User: The target is a calcium-binding protein from Rhodobacterales, possibly just one domain of it: MTITITTGNDSVTDFLAYLDTFDAAFTPAGRGTFSDGLQGDYAGAESDITDTANPASQAYILRGEIVYSMTTHTLSGPVSGVDLGYGATLSNGVLALDQSDYSVSFDPEISNEDDAHDMIYGFFGMSDDGSDRSDFLAGYVKTDSIDFAGANGDDSFKGYRFDDTLIGKRGDDMLKGGAGDDVLKGGRNSDTLKGNKGDDTLDGGNGHDTLIGGKGADTLIGGKGKDVLTGGKGRDTFVFEDNIGKDKITDFTSGRDSLDFSNFDGEATSFDEFLSAAVERGKKVVYDFGDDGDNLIVLLDTSLDDLSANDFIF

The starting design is a 70-residue minibinder: MKKVKVKVYNFNQKTDELKVVAIIEQELTDEELKEIEESNKKYFKLLEEYIKTRKGLDKLPPPLFLMEVL

Modelled complex:
Amino acid sequence: MTITITTGNDSVTDFLAYLDTFDAAFTPAGRGTFSDGLQGDYAGAESDITDTANPASQAYILRGEIVYSMTTHTLSGPVSGVDLGYGATLSNGVLALDQSDYSVSFDPEISNEDDAHDMIYGFFGMSDDGSDRSDFLAGYVKTDSIDFAGANGDDSFKGYRFDDTLIGKRGDDMLKGGAGDDVLKGGRNSDTLKGNKGDDTLDGGNGHDTLIGGKGADTLIGGKGKDVLTGGKGRDTFVFEDNIGKDKITDFTSGRDSLDFSNFDGEATSFDEFLSAAVERGKKVVYDFGDDGDNLIVLLDTSLDDLSANDFIF
Amino acid sequence: MKKVKVKVYNFNQKTDELKVVAIIEQELTDEELKEIEESNKKYFKLLEEYIKTRKGLDKLPPPLFLMEVL
């Protein structure tokens, strides 16, 4: 099972925080609208849904093959997704949001009758236990791995207990892996990536990124630009590729952590060559690729005597 | 089985307006048609009571809760 979460182009808060705000603010006008008679996608909104968007009207769309039974007066799924935002429209049998803040997709779709019921009736506002409208969704996303993709805005997303994939794309993004072995990609602009627990892979991309591995054996790739890399606890690997820029490693520990140059086309081809070119400046080691000052590796709180050949991968 | 047209209403609880949102064709058994007509009568009464008292909204069916067999 894969749960995919994407954002719209505007900056949005973290998904669970967004859901709390939605639950507190959303006041539907009516009982809801199907995309096709008594079946299809299903939407609730703060104003009537027409072919013209009302940008002040908050809305949800439950996507799937949701059906209203004329004899039992019940809704049933399956539910394939949930869209949250503003300005719902119905045109030519299609429900859409003019402003989509979040879109959640389930693969496979939610076809278990109890789960589909709880999702639908939660958003409808008729949960039996007094749960808030989005509480089932908030719990459900924690039951499997998340594929998150931001858009062009500054996004914030925190993964949960499984192996997640979080991609910020453009914007200054804040991504947290949570528990599990996560893959975090900042993309463009200045991103902050936190692996937290587990063996995580953090790729800053382009820009001035901050990467914090956390606990576990993490892999940190600063990418282009001036990046700040903190491995944290465990055996961490700092990977250097072409166009390093100016990277700063804050907590390199000899005998535990590794510097990986195996995909680097620069002049560092052995430990001896690294040592001959590196310079100790105060309490840090500086390695200047090509002696141009534009491509640096800085190991903070490290002396050359601290390093050993076993710390390096070529 | 009879082919019938069903007019489906949505109730706007902010304005107390009842709007037709669909007219659909259905094939229904005599038993299903009777049950729908009985539930429609019940739910229109419950809606009238809700408008007067603001109580009992939870007793109305989910969205598109009001139908009329044409």
């Amino acid at each position: 099972m894969t749960i995919t979460i994407t954002t719209g182009n505007d900056s949005v808060t973290d998904f669970l925080a967004y859901l709390d705000t939605f639950d507190a603010a959303f006041t539907p006008a009516g009982r809801g609208t199907f995309s096709d008679g008594l079946q299809g996608d299903y939407a609730g909104a703060e104003s009537d849904i027409t072919d013209t968007a009302n940008p002040a009207s908050q809305a949800y769309i439950l996507r799937g093959e949701i059906v209203y039974s004329m004899t039992t007066h019940t809704l049933s799924g399956p539910v394939s997704g949930v869209d949250l935002g503003y300005g719902a429209t119905l045109s030519n049998g299609v429900l859409a949001l003019d402003q989509s803040d979040y879109s959640v997709s389930f693969d496979p779709e939610i076809s278990n009758e109890d789960d589909a019921h709880d999702m639908i009736y939660g958003f409808f506002g008729m949960s039996d236990d007094g749960s808030d409208r989005s509480d089932f969704l908030a719990g459900y996303v924690k039951t499997d791995s998340i594929d998150f993709a931001g858009a062009n805005g500054d996004d914030s997303f925190k993964g949960y207990r499984f192996d997640d994939t979080l991609i910020g794309k453009r914007g200054d993004d804040m991504l947290k892996g949570g528990a599990g072995d996560d893959v975090l990609k900042g993309g463009r602009n200045s991103d902050t990536l936190k692996g937290n627990k587990g063996d995580d892979t953090l790729d800053g991309g382009n820009g001035h990124d901050t990467l914090i591995g956390g606990k576990g054996a993490d892999t940190l790739i600063g990418g282009k630009g001036k990046d700040v890399l903190t491995g944290g606890k465990g055996r961490d690997t700092f990977v250097f590729e072409d166009n390093i820029g100016k990277d700063k490693i804050t907590d390199f520990t000899s005998g535990r952590d590794s510097l990986d140059f195996s995909n680097f086309d620069g002049e560092a081809t052995s430990f001896d060559e690294f040592l001959s070119a590196a310079v100790e400046r105060g309490k840090k080691v500086v390695y200047d690729f090509g002696d141009d000052g534009d491509n640096l590796i800085v190991l903070l709180d490290t002396s050359l005597d601290d390093l050993s050949a076993n710390d390096f991968i070529f | 089985m009879k082919k019938v047209k069903v007019k489906v209403y949505n109730f706007n609880q902010k304005t107390d307006e009842l709007k037709v949102v669909a007219i659909i064709e259905q094939e229904l058994t005599d038993e299903e048609l009777k049950e729908i007509e009985e539930s429609n009568k019940k739910y229109f009464k419950l809606l009238e009571e809700y408008i007067k008292t603001r109580k009992g909204l939870d007793k109305l069916p989910p969205p598109l809760f009001l139908m009329e067999v044409l």

Where does the binder sit?

Advisor: Mostly on target loops: the stretch from Thr27 to Phe34, along with Gly37, Leu38, Glu46, Asp48, Met70, Thr71 and Met126. Target strands contribute Tyr42, Tyr68, His73 and Leu75, and the helical part adds Tyr121 and Phe124. All structures and binding effects here are a prediction model's presumably reasonable guesses, not measurements.

The starting design is our reference until a candidate beats it. Substitutions always refer to the binder.

User: What happens with Phe11Ser and Leu64Tyr together?

Advisor: Predicted binding is much weaker. In the reference, Phe11 on the first strand only grazes target Ala29, Gly30 and Arg31, while Leu64 on the third grazes that same arginine. The candidate has no reliable placement on the target. With so little direct contact at stake, these side chains may matter for the binder's own fold.

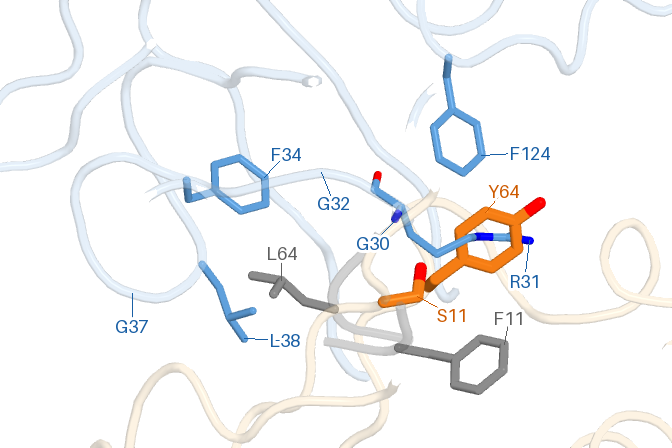
Phe11Ser and Leu64Tyr, overlaid on the earlier design's pose near target Arg31, Phe34 and Leu38, with old side chains gray, new ones orange and target residues blue. The close-ups each come from a single predicted structure, whose polar contacts are dashed; some don't hold up in repeat predictions, and the text doesn't count them.

User: And Gln13Ile, in the loop after the first strand?

Advisor: Predicted affinity is essentially unchanged. Both residues rest against target Ala29 and form a backbone-to-backbone hydrogen bond with it. That bond needs no particular side chain, which probably explains the tolerance.

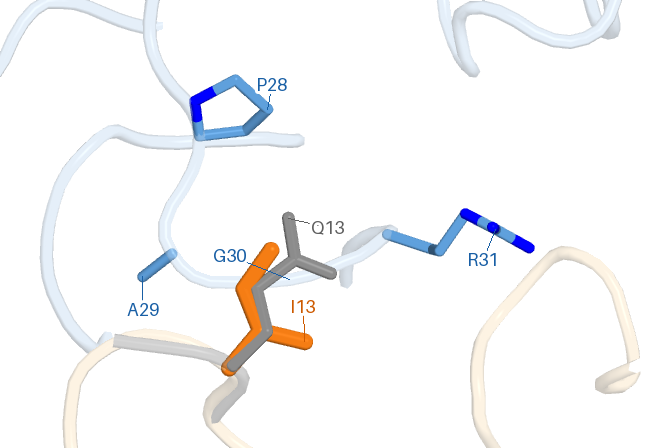
Gln13Ile beside target Pro28, Ala29, Gly30 and Arg31.

User: What about Gln13Trp with Met67Leu?

Advisor: Predicted affinity rises, and this becomes the reference. Trp13 keeps the backbone bond to target Ala29, lies along the target loop from Pro28 to Arg31, and adds hydrogen bonding to the backbone of Pro28 and Ala29. On the third strand, Leu67 retains methionine's contact with target Met70 but loses Tyr68. Binder Asn12 also leaves target Ala29.

A broad ring with a hydrogen-bond donor suits exposed backbone, so tryptophan is the likelier contributor, though the pair cannot be separated here.

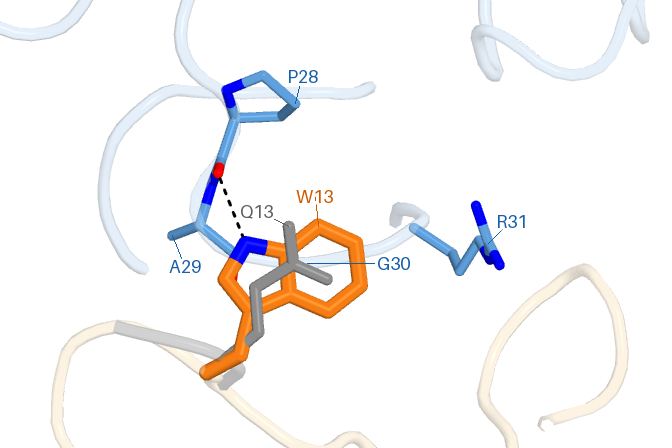
Gln13Trp with target residues Pro28 through Arg31.

User: How do Ala22Gln and Leu28Asp fare on the second strand?

Advisor: They are far inferior by the score, and the model cannot place the binder confidently. Ala22 originally just brushes target Gly37, and Leu28 brushes target Met70. Glutamine may need more room than is available, or aspartate may put charge where the fold needs a hydrophobic group.

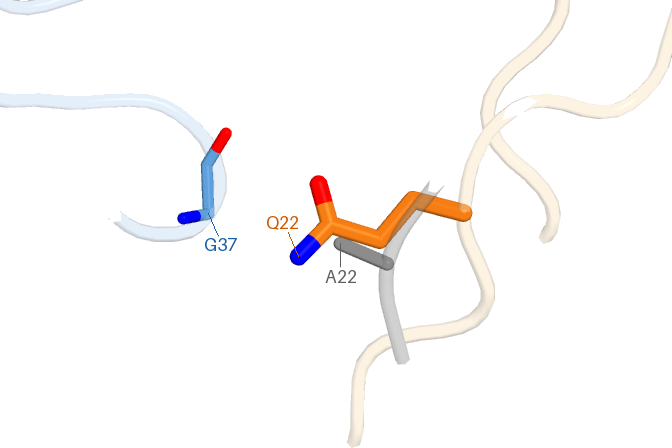
Ala22Gln near target Gly37.

User: Suppose we combine Pro63Phe with Leu67Met.

Advisor: Predicted affinity falls sharply. Pro63, in the loop before the third strand, contacts target Tyr42, Tyr68 and Leu75. Phenylalanine keeps these and reaches Ile120, Tyr121 and Phe124, while position 67 stays against target Met70. Binder Pro62 and Phe65 gain backbone hydrogen bonds, but Trp13 loses its hold on target Pro28, and Leu64 leaves target Arg31. The added contacts do not explain the drop; the bulky ring may shift the rest of the interface.

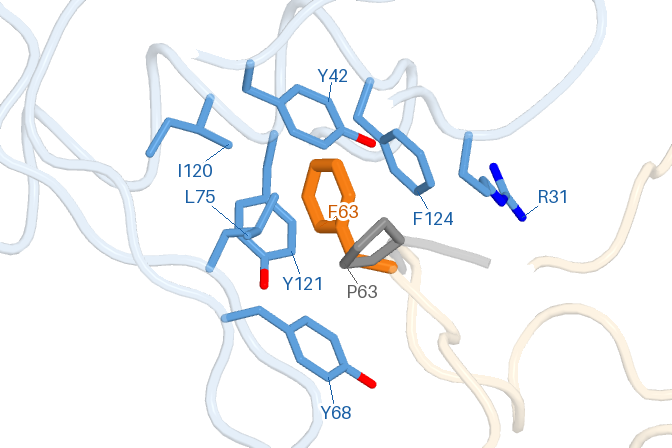
Pro63Phe among target Tyr42, Tyr68, Leu75, Tyr121 and Phe124.

User: What do Val6Glu and Pro61Lys do?

Advisor: Predicted binding is far weaker, with no dependable pose. In the reference, Val6 on the first strand lightly touches target Met70, and the loop residue Pro61 sits against target His73. Both substitutions replace compact nonpolar groups with flexible charged ones, and losing proline may also loosen the loop. Either could be responsible.

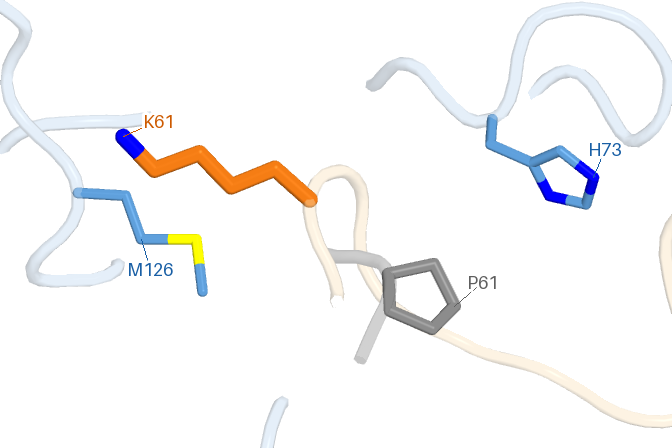
Pro61Lys near target His73 and Met126.

User: And Leu60Thr, in the same loop?

Advisor: It is about level by the score. Leucine barely reaches target Arg31, and threonine skims Arg31 and Met126. Binder Pro62 loses target Tyr121, and Pro63 loses target Tyr42 and Tyr68, without evident cost. This side chain seems peripheral.

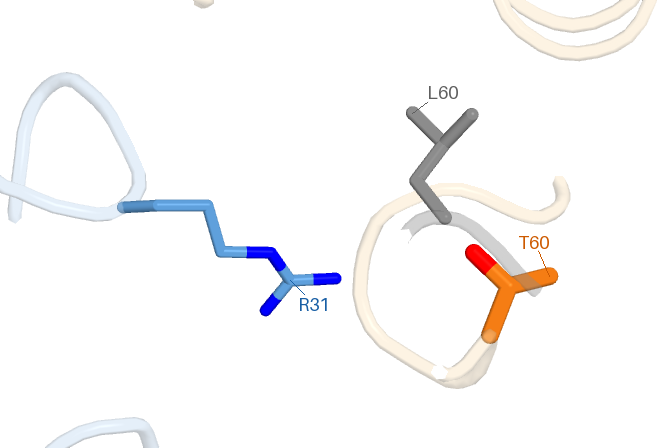
Leu60Thr near target Arg31, with the old binder overlaid on the new pose.

User: How about Val8Ile plus Pro62Asp?

Advisor: Predicted affinity is lower. On the first strand, isoleucine keeps valine's contact with target Leu38 and adds Gly37. In the loop, Pro62 lies against target Tyr121, Phe124 and Met126; aspartate keeps Met126 but trades the aromatic rings for a salt bridge with Arg31. Binder Pro63 picks up target Phe124. An exposed ion pair may be poor compensation for proline's rigidity and nonpolar surface, although isoleucine could contribute too.

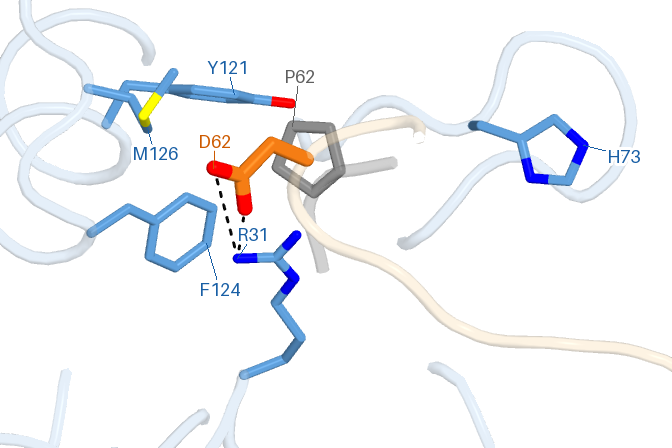
Pro62Asp with target Arg31, Tyr121, Phe124 and Met126.

User: What is the effect of Lys14Thr and Phe65Tyr?

Advisor: Predicted binding is weaker. The loop residue Lys14 hydrogen-bonds to the backbone of target Thr27 and Glu46 and rests on Ala29, whereas the shorter threonine only grazes Ala29. On the third strand, tyrosine keeps phenylalanine's contacts with target Phe34, Leu38 and Tyr68 but loses Tyr42. Binder Pro63 gains target Phe124, while Trp13 loses target Pro28 and its backbone bond to Ala29. Loosening around positions 13 and 14 is a plausible cause, though not an isolated one.

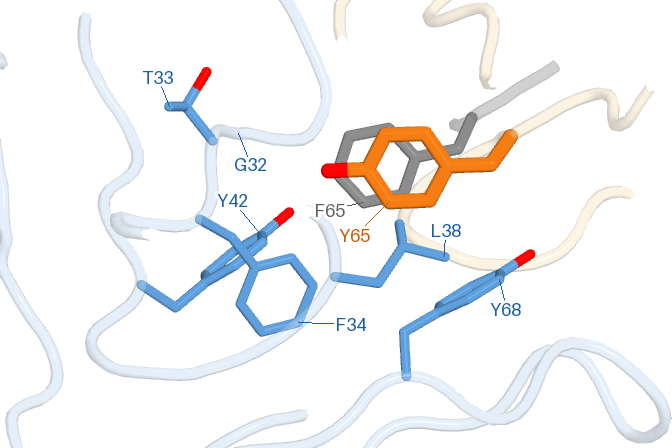
Phe65Tyr beside target Phe34, Leu38, Tyr42 and Tyr68.

User: What about Trp13Glu with Lys19His?

Advisor: Predicted affinity falls. Glu13 keeps the backbone bond to target Ala29 and forms a salt bridge with Arg31, but gives up tryptophan's broad coverage of the loop. On the second strand, histidine barely reaches target Asp48, so lysine's salt bridge disappears. Binder Glu17 no longer sits near the like charge of that aspartate, and Pro63 gains target Phe124. These compensations apparently fall short.

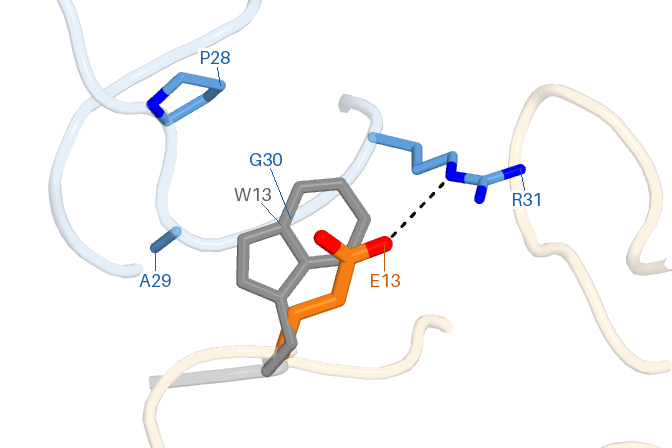
Trp13Glu alongside target Pro28, Ala29, Gly30 and Arg31.

User: And Lys14Arg together with Glu35Asn?

Advisor: Predicted affinity holds about steady. Arginine loses lysine's bond to the backbone of target Glu46, but keeps the Thr27 backbone bond and the Ala29 contact, and engages Thr27 more fully. Another long, positive donor seems able to do this job. In the helix, Glu35 hardly touches target Thr71, and asparagine has no lasting contact.

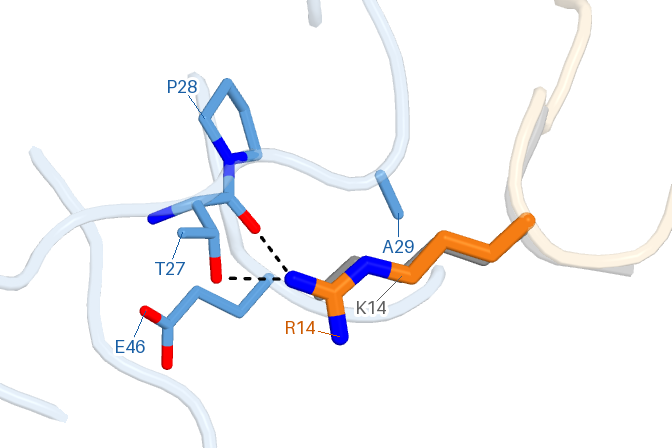
Lys14Arg near target Thr27, Ala29 and Glu46.

User: What does Phe65Thr do alone?

Advisor: Predicted binding is stronger, making this the new reference. Phenylalanine contacts target Phe34, Leu38, Tyr42 and Tyr68, while threonine keeps only Leu38. Binder Asn10 also loses its bond to the backbone of target Gly32. The contacts therefore do not explain the gain. Threonine is well suited to strands, and its smaller size may let the surfaces settle together more easily.

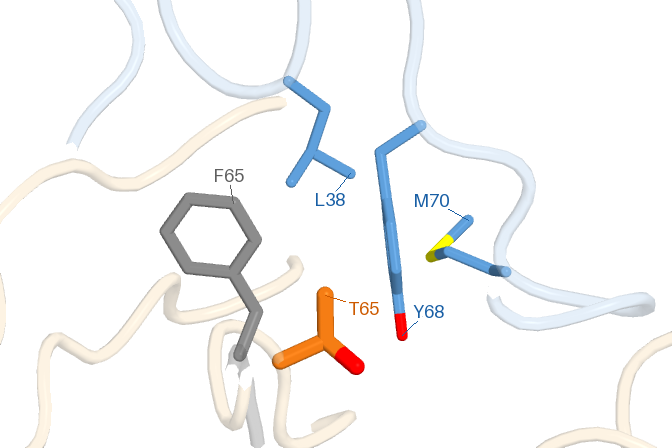
Phe65Thr near target Leu38, Tyr68 and Met70, with the old binder overlaid on the new pose.

User: On that reference, how do Tyr43Thr and Pro62Asp compare?

Advisor: They are inferior by the score. Tyr43 in the helix lies against target His73, and threonine makes no steady contact. Pro62 here only skims target Arg31, His73 and Phe124, while aspartate presses against Arg31 and Phe124. Binder Trp13 loses its hydrogen bond to target Pro28. Losing the ring against histidine may matter, but aspartate at 62 has now appeared in two losing pairs.

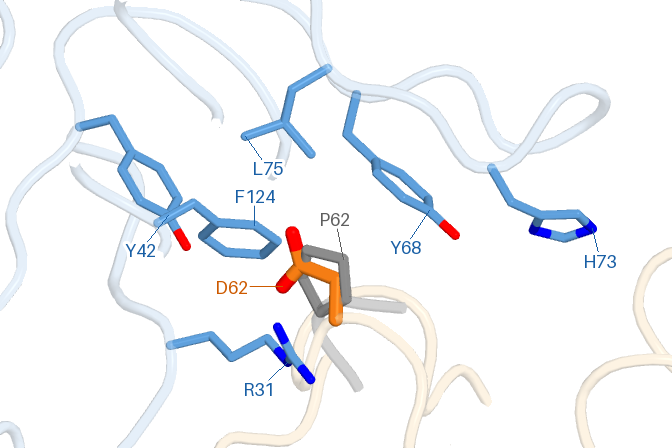
Pro62Asp with target Arg31, His73 and Phe124.

User: What happens with Val8Tyr?

Advisor: Predicted affinity is much lower. Valine sits against target Leu38, and tyrosine keeps that contact while extending to Met70. No other substitution shares the blame, yet the contacts show no obvious fault. The ring may be too large for this strand position, or disturb the binder's own packing.

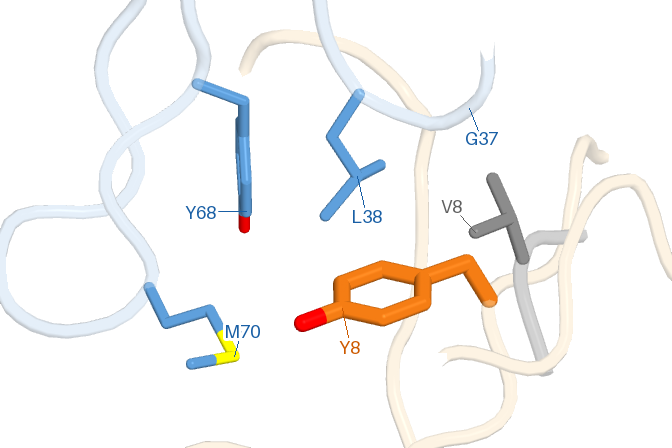
Val8Tyr beside target Leu38, Tyr68 and Met70.

User: And Phe11Tyr combined with Pro63Met?

Advisor: Predicted affinity is higher, and the candidate takes over as the reference. Position 11 grazes target Ala29 and Gly30 with either ring. Pro63 barely meets target Arg31 in the preceding reference, whereas methionine nestles against Phe34, Leu38, Tyr42 and Tyr68 and makes a backbone hydrogen bond to Tyr68. Binder Gln26 loses target Met70.

Met63 thus covers the patch that Phe65 once touched. A flexible hydrophobic chain plausibly fits it well, although a contribution from Tyr11 cannot be excluded.

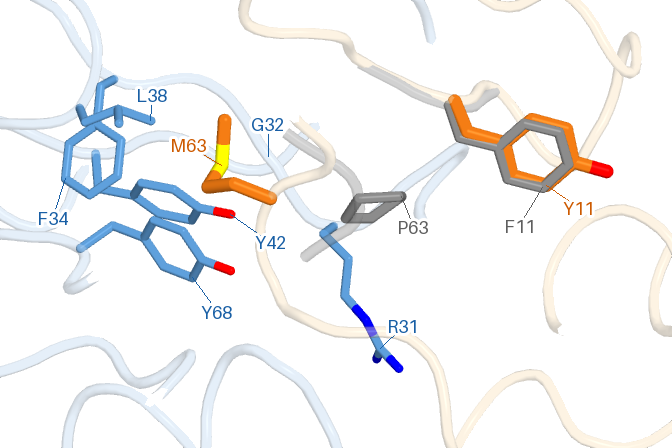
Pro63Met and Phe11Tyr with target Arg31, Phe34, Leu38, Tyr42 and Tyr68.

User: What about Glu32Asp and Leu60Val?

Advisor: Predicted binding is much the same. In the helix, aspartate rests on target Thr71, which glutamate only brushes. Valine merely grazes target Arg31, losing Leu60's backbone bond to it. Binder Pro61 gains target His73, and Pro62 exchanges target Tyr68 for Arg31. Position 60 again looks tolerant.

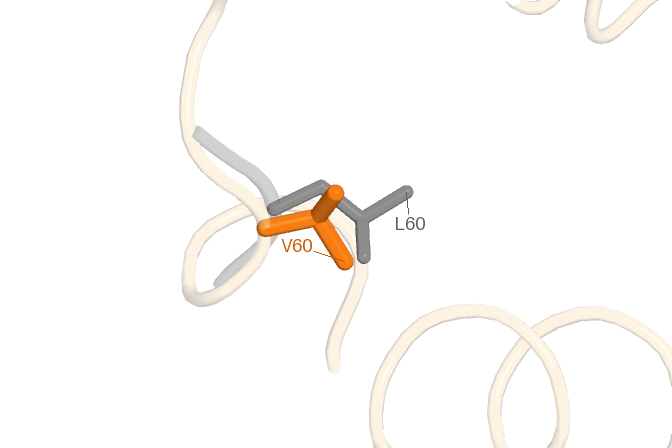
Leu60Val, with no target residue near enough to be drawn.

User: How do Trp13Gln and Met63Phe fare?

Advisor: Predicted binding is weaker. Glutamine keeps the hydrogen bonds to target Pro28 and Ala29, but packs only against Gly30. Phenylalanine retains methionine's contacts and adds target Gly32. Binder Asn10, Lys14 and Ala22 gain contacts, while Leu57 loses its bond to target Arg31 and Thr65 leaves target Leu38. Reduced loop coverage or a stiffer ring at 63 could each explain the decline.

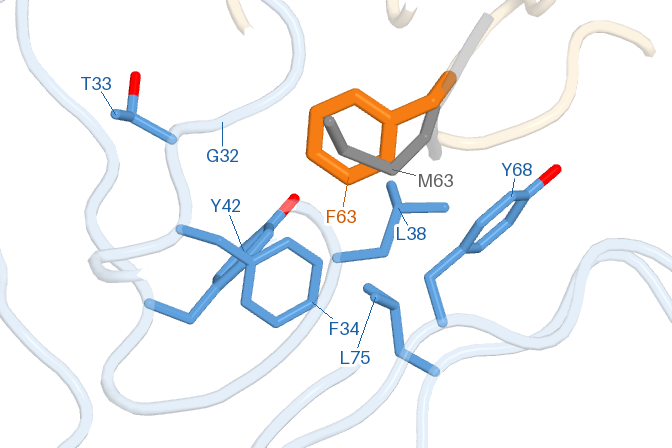
Met63Phe among target Gly32, Phe34, Leu38, Tyr42 and Tyr68.

User: Which design comes out best overall?

Advisor: The one carrying Phe11Tyr, Gln13Trp, Pro63Met, Phe65Thr and Met67Leu. Its predicted binding is far stronger than the starting design's, and its interface is modelled with confidence.

Its sequence is: MKKVKVKVYNYNWKTDELKVVAIIEQELTDEELKEIEESNKKYFKLLEEYIKTRKGLDKLPPMLTLLEVL

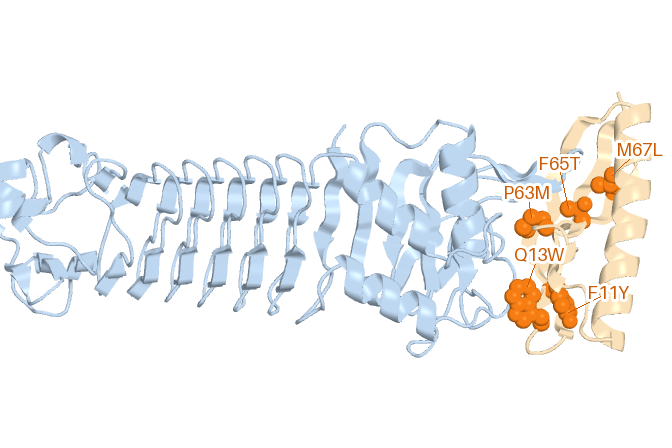
The final complex, with the target pale blue, the binder pale orange and side chains that differ from the start shown as orange spheres.

User: So what does this target want from a binder?

Advisor: The predictions favor broad coverage of the target's Pro28 to Arg31 loop by tryptophan at binder position 13, with a long positive donor, lysine or arginine, at 14. Binder Asn12 and Lys19 supply polar partners for target Asp48.

At the patch formed by target Phe34, Leu38, Tyr42 and Tyr68, they favor flexible methionine at binder position 63, flanked by Pro62 and a small threonine at 65. Binder Val6, Val8, Ile24 and Ile36 provide aliphatic packing around target Leu38 and Met70, while binder Ser39 and Tyr43 meet target His73. Position 60 tolerates smaller side chains.

The clearest thing to avoid is tyrosine at 8. Phenylalanine at 63, charges at 6, 28, 61 or 62, and shortening 11, 14 or 43 are also suspect, though each appears only in paired substitutions. Neither extra contacts nor a new salt bridge to target Arg31 guarantees higher predicted affinity.